Side-chain replacements in a nanobody designed against a bacterial plasmid maintenance system killer protein

The surface covered by the nanobody comprised a strand near the N terminus of the target, a bacterial plasmid maintenance system killer protein, and the helices that follow it. It combined aliphatic side chains with lysine, arginine, asparagine and exposed backbone. All structures and outcomes described here were computed, and none was measured.

Target sequence: MNTKKVVITNKAIKDIKSLPKHIIINLRTWIATVNKIGLVNTRKLKGYHDEPLQGNRKGQRSVRLNKAYRAIYKQYDNGDIELSYIEVIEVNKHKY

Starting nanobody sequence: QVQLVESGGGLVQAGGSLRLSCAASGILFTVLTMAWYRQDPGKQRALVARISNSGSTNYDDSVKGRFTISRDNAKNTVHLQMNSLKPEDTAVYYCNAYDFLERTSYWGQGTQVTVSS

Backbone model:
Amino acid sequence: MNTKKVVITNKAIKDIKSLPKHIIINLRTWIATVNKIGLVNTRKLKGYHDEPLQGNRKGQRSVRLNKAYRAIYKQYDNGDIELSYIEVIEVNKHKY
Amino acid sequence: QVQLVESGGGLVQAGGSLRLSCAASGILFTVLTMAWYRQDPGKQRALVARISNSGSTNYDDSVKGRFTISRDNAKNTVHLQMNSLKPEDTAVYYCNAYDFLERTSYWGQGTQVTVSS
């Protein structure tokens, strides 16, 4: 029986050490949800804004932890999930 | 309530094998770094083997090639396969879990391993 699991990289562990507590709680909730109902069903939950990445990050996905942070992950062929890193969501007021 | 329960210790002749098991409950296993420590009488606990949530392992030099740590995330268990046991491997072995989200360690009660010559 193959169960879904979330593996966390050393990079992600380093990122987690600097996160505010409420972001860590949201990350724990996402991981627990994936373990409980699977990734496909977790993606159906609209609050996570789970989206594929493009360009040089094609094959990875992002899940929003709040307005300021997202987790970057990928899924392996065996159904396992790798949490690769956490990043700040960029707000570029001068892009226009 | 977080609980770590060790099993598989006992008395074995030198050259023999034992398989220690540690079952974790009350905690999100996928965020744990699991480890086995040993304690000799009157001494501090010393790391024997460690396995990260990604499966990366680290061993004390004295056990490399003889001991293998593994984890079963479906069963929330970690194991220590102990081969080619020597009398100096006699100790109480403790399961340890580090939850890097909570930044907290948990310990089992220990299981005795005794290796007779």

Residues were numbered sequentially along each chain, without an antibody numbering scheme. Each trial made one or more replacements in the reference, meaning the best design up to that point, and was compared with it.

Trial 1 introduced G55D in CDR2, where the binder's glycine had no steady contact with the target. The variant looked like a better binder in the prediction and became the reference. Asp55 formed a salt bridge with Lys5 on the target strand, while the binder's Thr30 lost its hydrogen bond to target Asn35 and its Phe100 lost contact with target Ile13. Pairing a carboxylate with the lysine probably outweighed those losses.

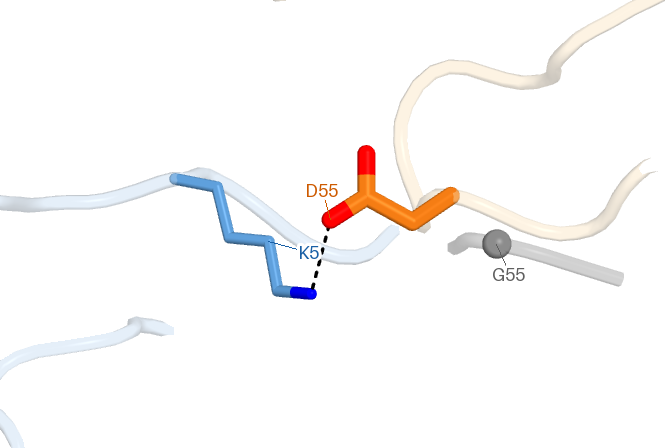
G55D beside target Lys5, with the old side chain in gray, the new one in orange and target residues in blue. Only one of the repeated predictions is pictured each time, with dashes for its possible hydrogen bonds; only those that persist from model to model count as bonds in the text.

Trial 2 combined D99Q/E102D in CDR3. Both original residues formed salt bridges with target Arg28, and Glu102 also packed against it. As modeled, the pair appeared to impair binding severely, and the reference was retained. The variant could not be placed on the target with confidence, so its contacts were unknown. Removing one charge and shortening the other side chain may have disrupted the pairing with the arginine, but this trial could not separate the two effects.

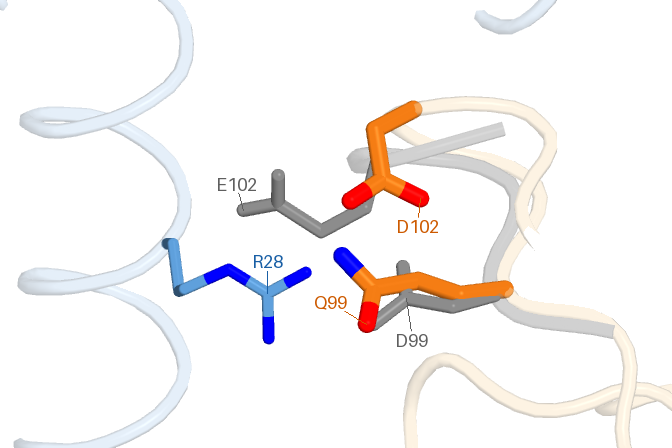
D99Q/E102D near target Arg28, with the variant superimposed on the earlier design's pose.

Trial 3 made the replacement L28F in CDR1, where the leucine lay against Ile31 and Ala32 on a target helix. This was predicted to make the nanobody bind far worse, and it was discarded. No reliable pose emerged. Phenylalanine is also hydrophobic, so the likely difficulty was fitting a larger, rigid ring where the leucine had sat.

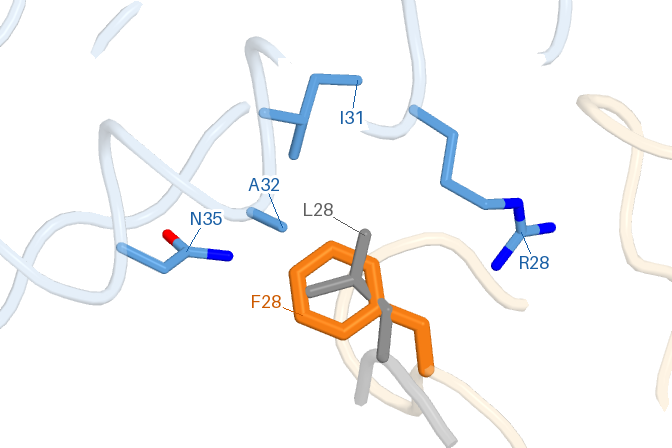
L28F near target Arg28, Ile31, Ala32 and Asn35.

Trial 4 examined N58K at a CDR2 position that made no persistent contact with the target. Predicted binding stayed about where it was, and the reference was unchanged. The lysine did not engage the target either, which presumably explained why the added charge mattered little.

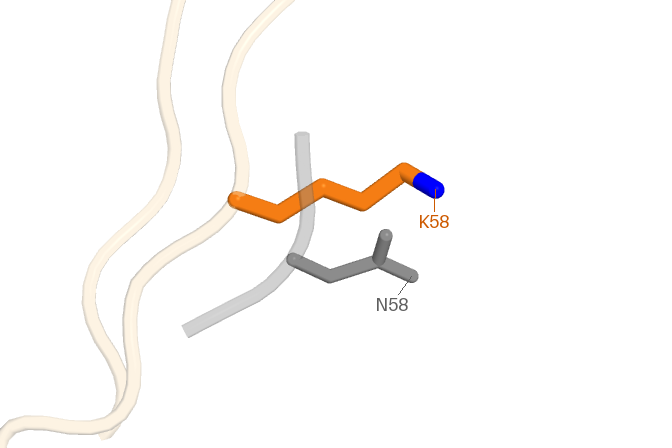
N58K, with no target residue near enough to be drawn.

Trial 5 paired F100V/E102D in CDR3. The binder's Phe100 rested on target Ile8 and Ile16, and its Glu102 packed and formed a salt bridge with target Arg28. Against the reference, computed binding was far stronger, and both replacements were carried forward. Val100 only grazed the isoleucines, and Asp102 kept the salt bridge without the packing. Elsewhere in the binder, Thr30 regained its hydrogen bond to target Asn35 and packed against it, Val31 reached target Ile8, and Leu101 left target Ile16. Smaller CDR3 side chains may have let CDR1 settle closer, although neither replacement could be credited alone. The presence of E102D here also suggested that D99Q had been the main liability in trial 2.

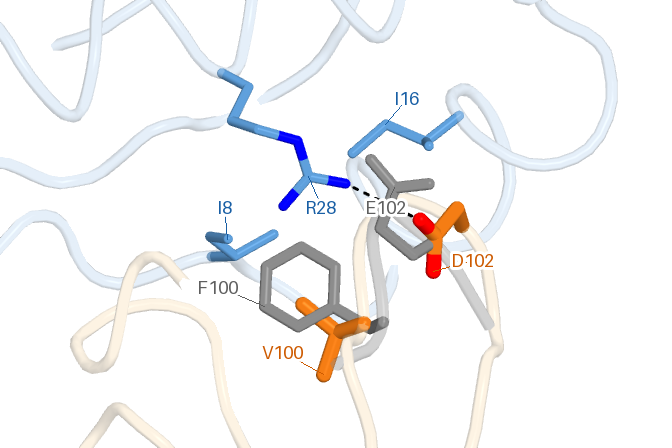
F100V/E102D with target Ile8, Ile16 and Arg28.

Trial 6 introduced L101M at a CDR3 leucine that now packed against target Arg28 and Ile31. After this replacement, the predicted affinity was much lower, and the leucine was retained. Met101 nevertheless touched a broader patch of the target, comprising Ile8, Ile16, Ile24, Leu27, Arg28 and Ile31. The contacts did not explain the decline, and showed that touching more of a hydrophobic surface need not improve a design.

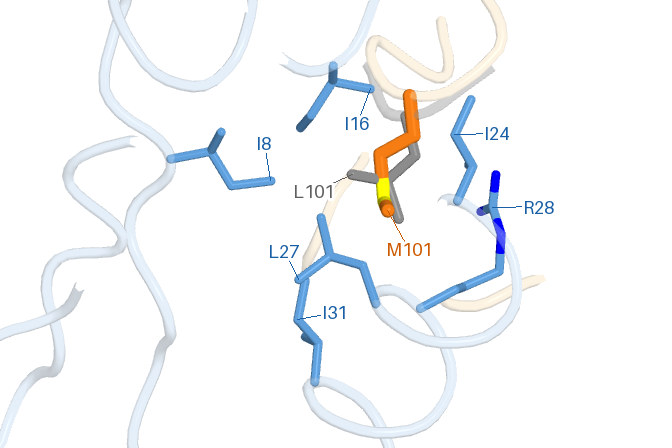
L101M among target Ile8, Ile16, Ile24, Leu27, Arg28 and Ile31.

Trial 7 combined L28Q/V100S, replacing the binder's leucine on target Ile31 and Ala32 and the valine that brushed target Ile8 and Ile16. The variant looked like a far worse binder in the model and was set aside. Gln28 exchanged the helix packing for a hydrogen bond to the backbone of target Arg28. Ser100 contacted target Ile13, and the binder's Leu101 gained target Ile16 but lost target Ile31. Both replacements brought polar groups to a largely aliphatic surface, a plausible cost that could not be apportioned between them.

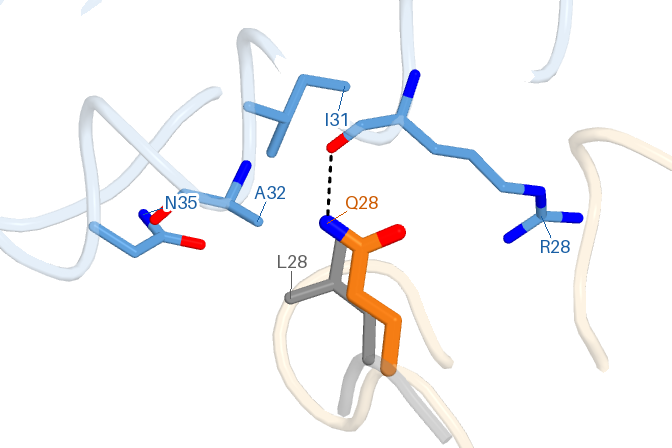
L28Q near target Arg28, Ile31, Ala32 and Asn35.

Trial 8 made the replacement R103H in CDR3, where the arginine lay against target Lys17. The modeled change appeared to impair binding, and the arginine was kept. His103 still packed on Lys17, so no lost contact accounted for the result. The long, flexible arginine may simply have fitted alongside the lysine better than a short side chain ending in a ring.

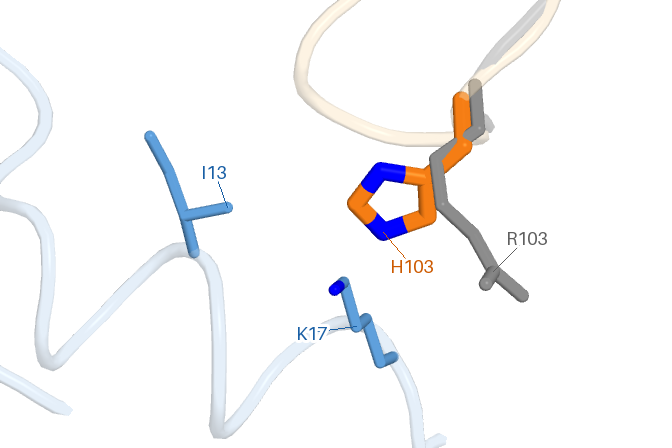
R103H with target Ile13 and Lys17.

Trial 9 placed L28K at the CDR1 position that packed on target Ile31 and Ala32. It was predicted to make the nanobody bind much worse and was not adopted. Lys28 held no steady contact, and the binder's Val31 lost its packing on target Ile8. A charged side chain was probably a poor partner for this nonpolar patch, particularly with target Arg28 nearby.

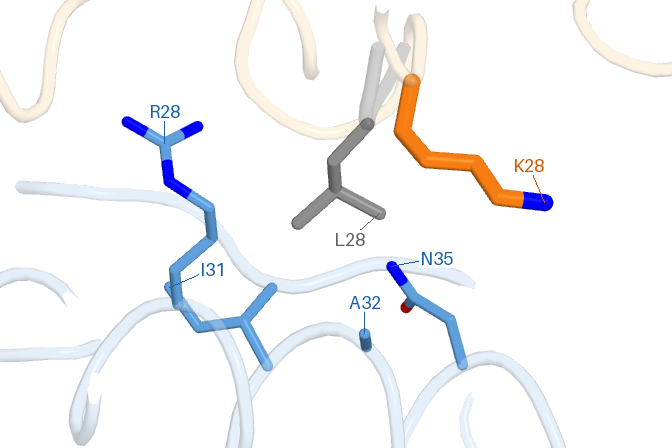
L28K near target Arg28, Ile31, Ala32 and Asn35.

Trial 10 introduced N53Q in CDR2, where the asparagine hydrogen-bonded to the backbone of Val6 and Ile8 in the target strand. Computed binding went up, and the variant became the reference. Gln53 gave up the bond to Val6, kept the one to Ile8 and also packed against that residue. The extra methylene probably allowed the side chain to cover nonpolar surface while its amide still reached the backbone.

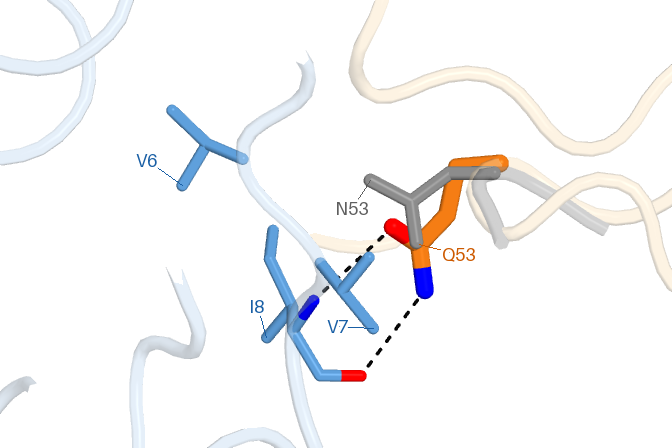
N53Q alongside target Val6, Val7 and Ile8.

Trial 11 examined L28T, again at the binder's leucine on target Ile31 and Ala32. Relative to the reference, predicted binding was weaker, and the leucine stayed. Thr28 made only glancing contact with target Arg28, Ile31, Ala32 and Asn35. The penalty was milder than with phenylalanine or lysine, as might be expected of a small, uncharged residue that fitted the space without filling it.

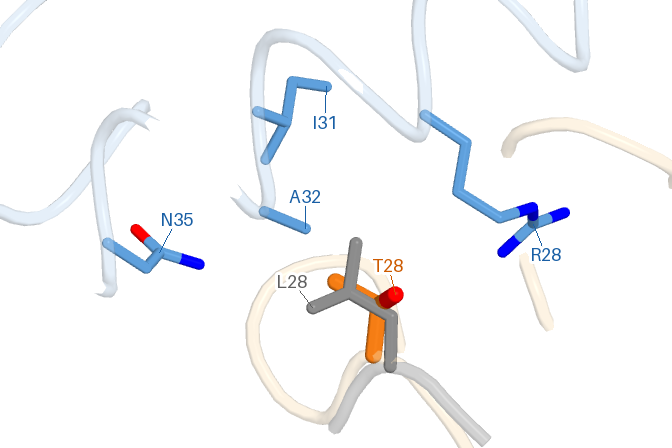
L28T near target Arg28, Ile31, Ala32 and Asn35.

Trial 12 made the replacement S105D at a CDR3 serine with no lasting target contact. Afterward the computed affinity was essentially the same, and the reference was retained. Asp105 likewise found no partner. An added negative charge apparently offered little when it was not positioned next to one of the target's basic residues.

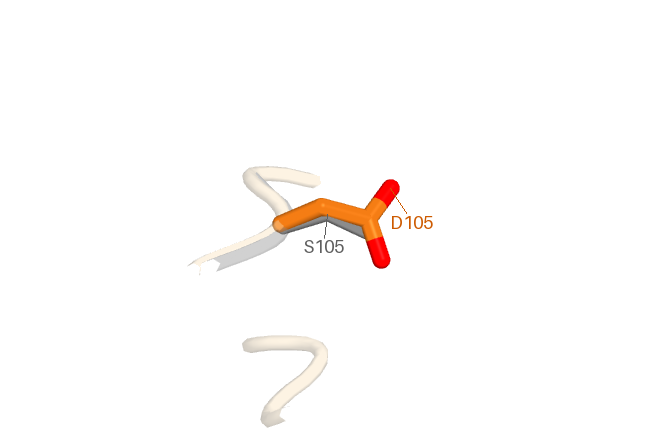
S105D, with no target residue within drawing range.

Trial 13 combined T30S/T33D/N58K. The binder's Thr30 in CDR1 hydrogen-bonded to and packed against target Asn35, whereas Thr33 in CDR1 and Asn58 in CDR2 had no steady target contacts. The variant looked like a better binder by prediction, and all three replacements entered the reference. Ser30 preserved the hydrogen bond without the packing, Asp33 and Lys58 remained out of contact, and the binder's Val100 now packed on target Ile13. N58K had been neutral by itself in an earlier background, which pointed toward the CDR1 replacements without distinguishing them. A small adjustment in how the loops sat was one possible explanation.

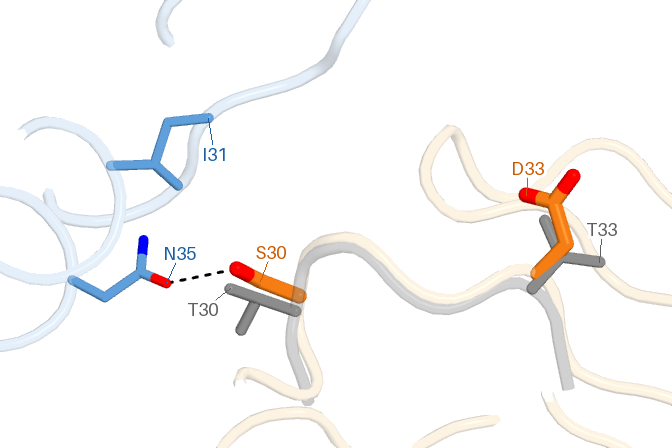
T30S/T33D with target Ile31 and Asn35.

Trial 14 introduced L101I/D102S/R103G across CDR3. In the reference, Leu101 packed on target Arg28 and Ile31, Asp102 formed a salt bridge with Arg28, and Arg103 lay against target Lys17. In the model, the combination appeared to impair binding greatly, and it was dropped. Ile101 contacted target Ile8, Ile16 and Arg28 but no longer Ile31. Ser102 scarcely reached Arg28, and Gly103 had no stable contact. The lost salt bridge, the lost packing and a more flexible loop could each have contributed.

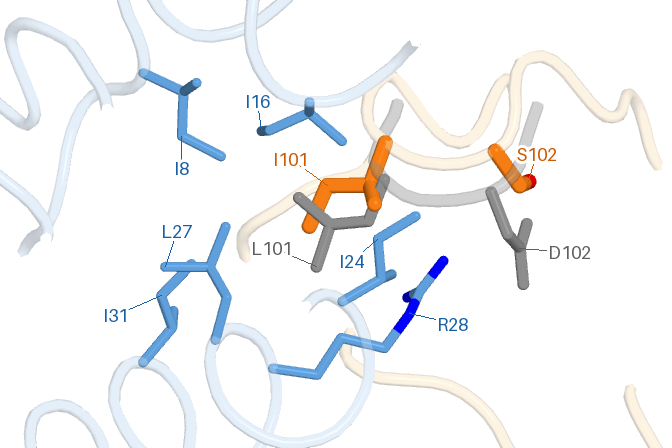
L101I/D102S with target Ile8, Ile16, Ile24, Leu27, Arg28 and Ile31.

Trial 15 paired L28E/L101W, replacing the CDR1 leucine on target Ile31 and Ala32 and the CDR3 leucine on target Arg28 and Ile31. The pair was predicted to make the nanobody bind far worse, and the reference stood. No dependable model of the complex was obtained. A charge against nonpolar surface and a bulky indole between the target helices were both plausible causes, and other replacements of either leucine alone had already been unfavorable.

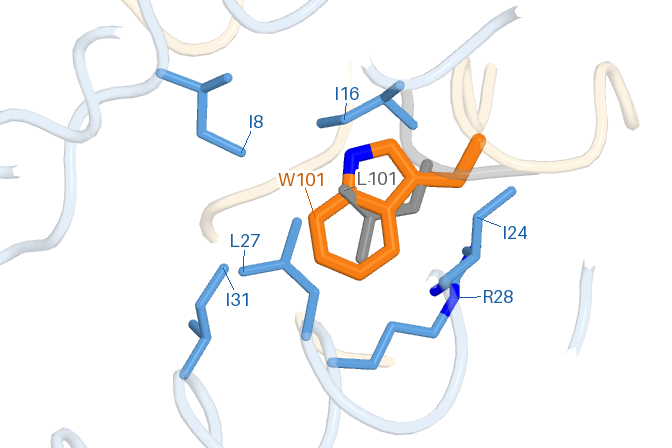
L101W among target Ile8, Ile16, Ile24, Leu27, Arg28 and Ile31.

Trial 16 made the replacement S30K in CDR1, where the serine hydrogen-bonded to target Asn35. Predicted binding went down, and the serine was retained. On the target, Lys30 still hydrogen-bonded to Asn35, added bonds to the backbone of Asn2 and Lys4, and packed on Asn2, Val6 and Asn35. The binder's Val100, however, lost target Ile13. The long, positive side chain may have shifted the nanobody or sat unfavorably near the lysines of the target's N terminus, offsetting its added contacts.

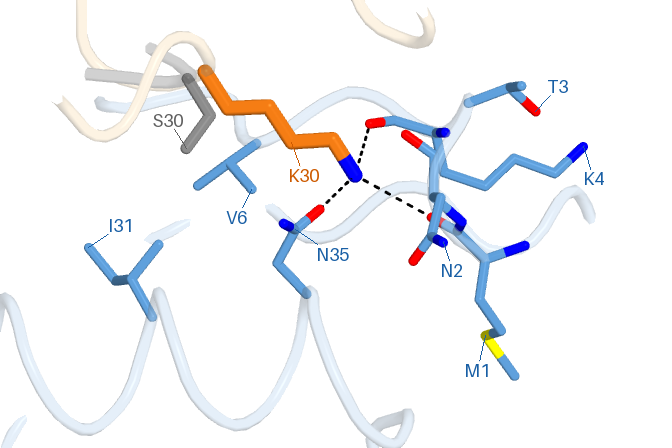
S30K near the target's N-terminal residues Met1 to Lys4, together with Val6, Ile31 and Asn35.

Trial 17 combined Q53Y/V100M/L101E. The binder's Gln53 packed on target Ile8 and bonded to its backbone, Val100 rested on target Ile13, and Leu101 contacted target Arg28 and Ile31. Compared with the reference, computed binding was far weaker, and none of the replacements was kept. The variant's position on the target was too uncertain for contacts to be assigned. Added bulk at positions 53 and 100 or a carboxylate among aliphatic residues at position 101 might have been responsible.

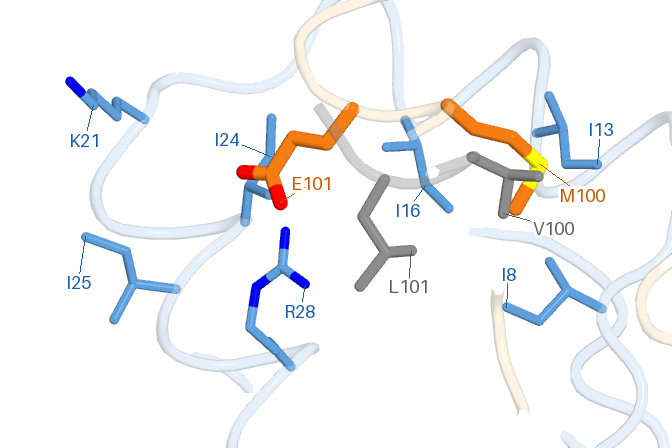
V100M/L101E near target Ile8, Ile13, Ile16, Ile24 and Arg28, with the variant overlaid on the earlier design's pose.

The best design overall was that of trial 13, which carried T30S/T33D/N53Q/G55D/N58K/F100V/E102D relative to the start. It was predicted to bind far better than the starting nanobody, and its interface was modeled with confidence.

Final nanobody sequence: QVQLVESGGGLVQAGGSLRLSCAASGILFSVLDMAWYRQDPGKQRALVARISQSDSTKYDDSVKGRFTISRDNAKNTVHLQMNSLKPEDTAVYYCNAYDVLDRTSYWGQGTQVTVSS

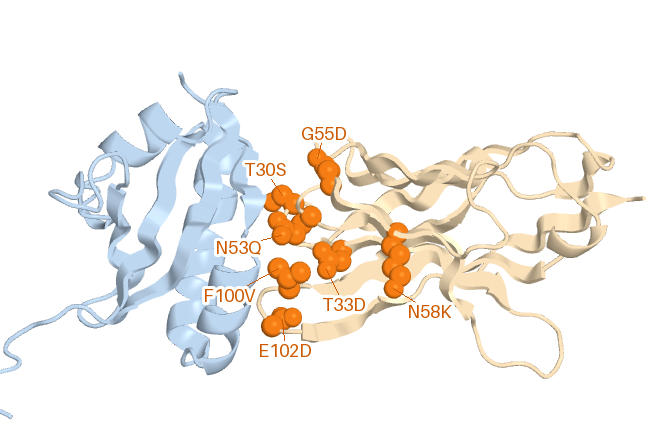
The whole final complex, with the target in pale blue, the binder in pale orange and the side chains that differ from the start as orange spheres.

Taken together, the predictions favored a binder that met the target's nonpolar surface with moderately sized aliphatic side chains. Leucine was preferred at binder position 28, against target Ile31 and Ala32, and at position 101, against target Arg28 and Ile31. The binder's Val31 covered target Ile8 and Ile31, and its Val100, introduced together with Asp102, rested on target Ile13. Around these, the predictions favored acidic residues directly facing basic ones, with binder Asp55 at target Lys5 and binder Asp99 and Asp102 at target Arg28. They also favored glutamine at binder position 53 for the backbone and side chain of target Ile8, a small hydroxyl residue at position 30 for target Asn35, and arginine over histidine at position 103 beside target Lys17.

The predictions disfavored aromatic, polar or charged replacements of binder Leu28, methionine at position 101 and lysine at position 30. Every variant that removed the negative charge at position 99 or 102 also fared poorly, although each carried other replacements. Charges added singly away from the interface, at positions 58 and 105, made little difference, and a wider set of contacts was not in itself a sign of better predicted binding.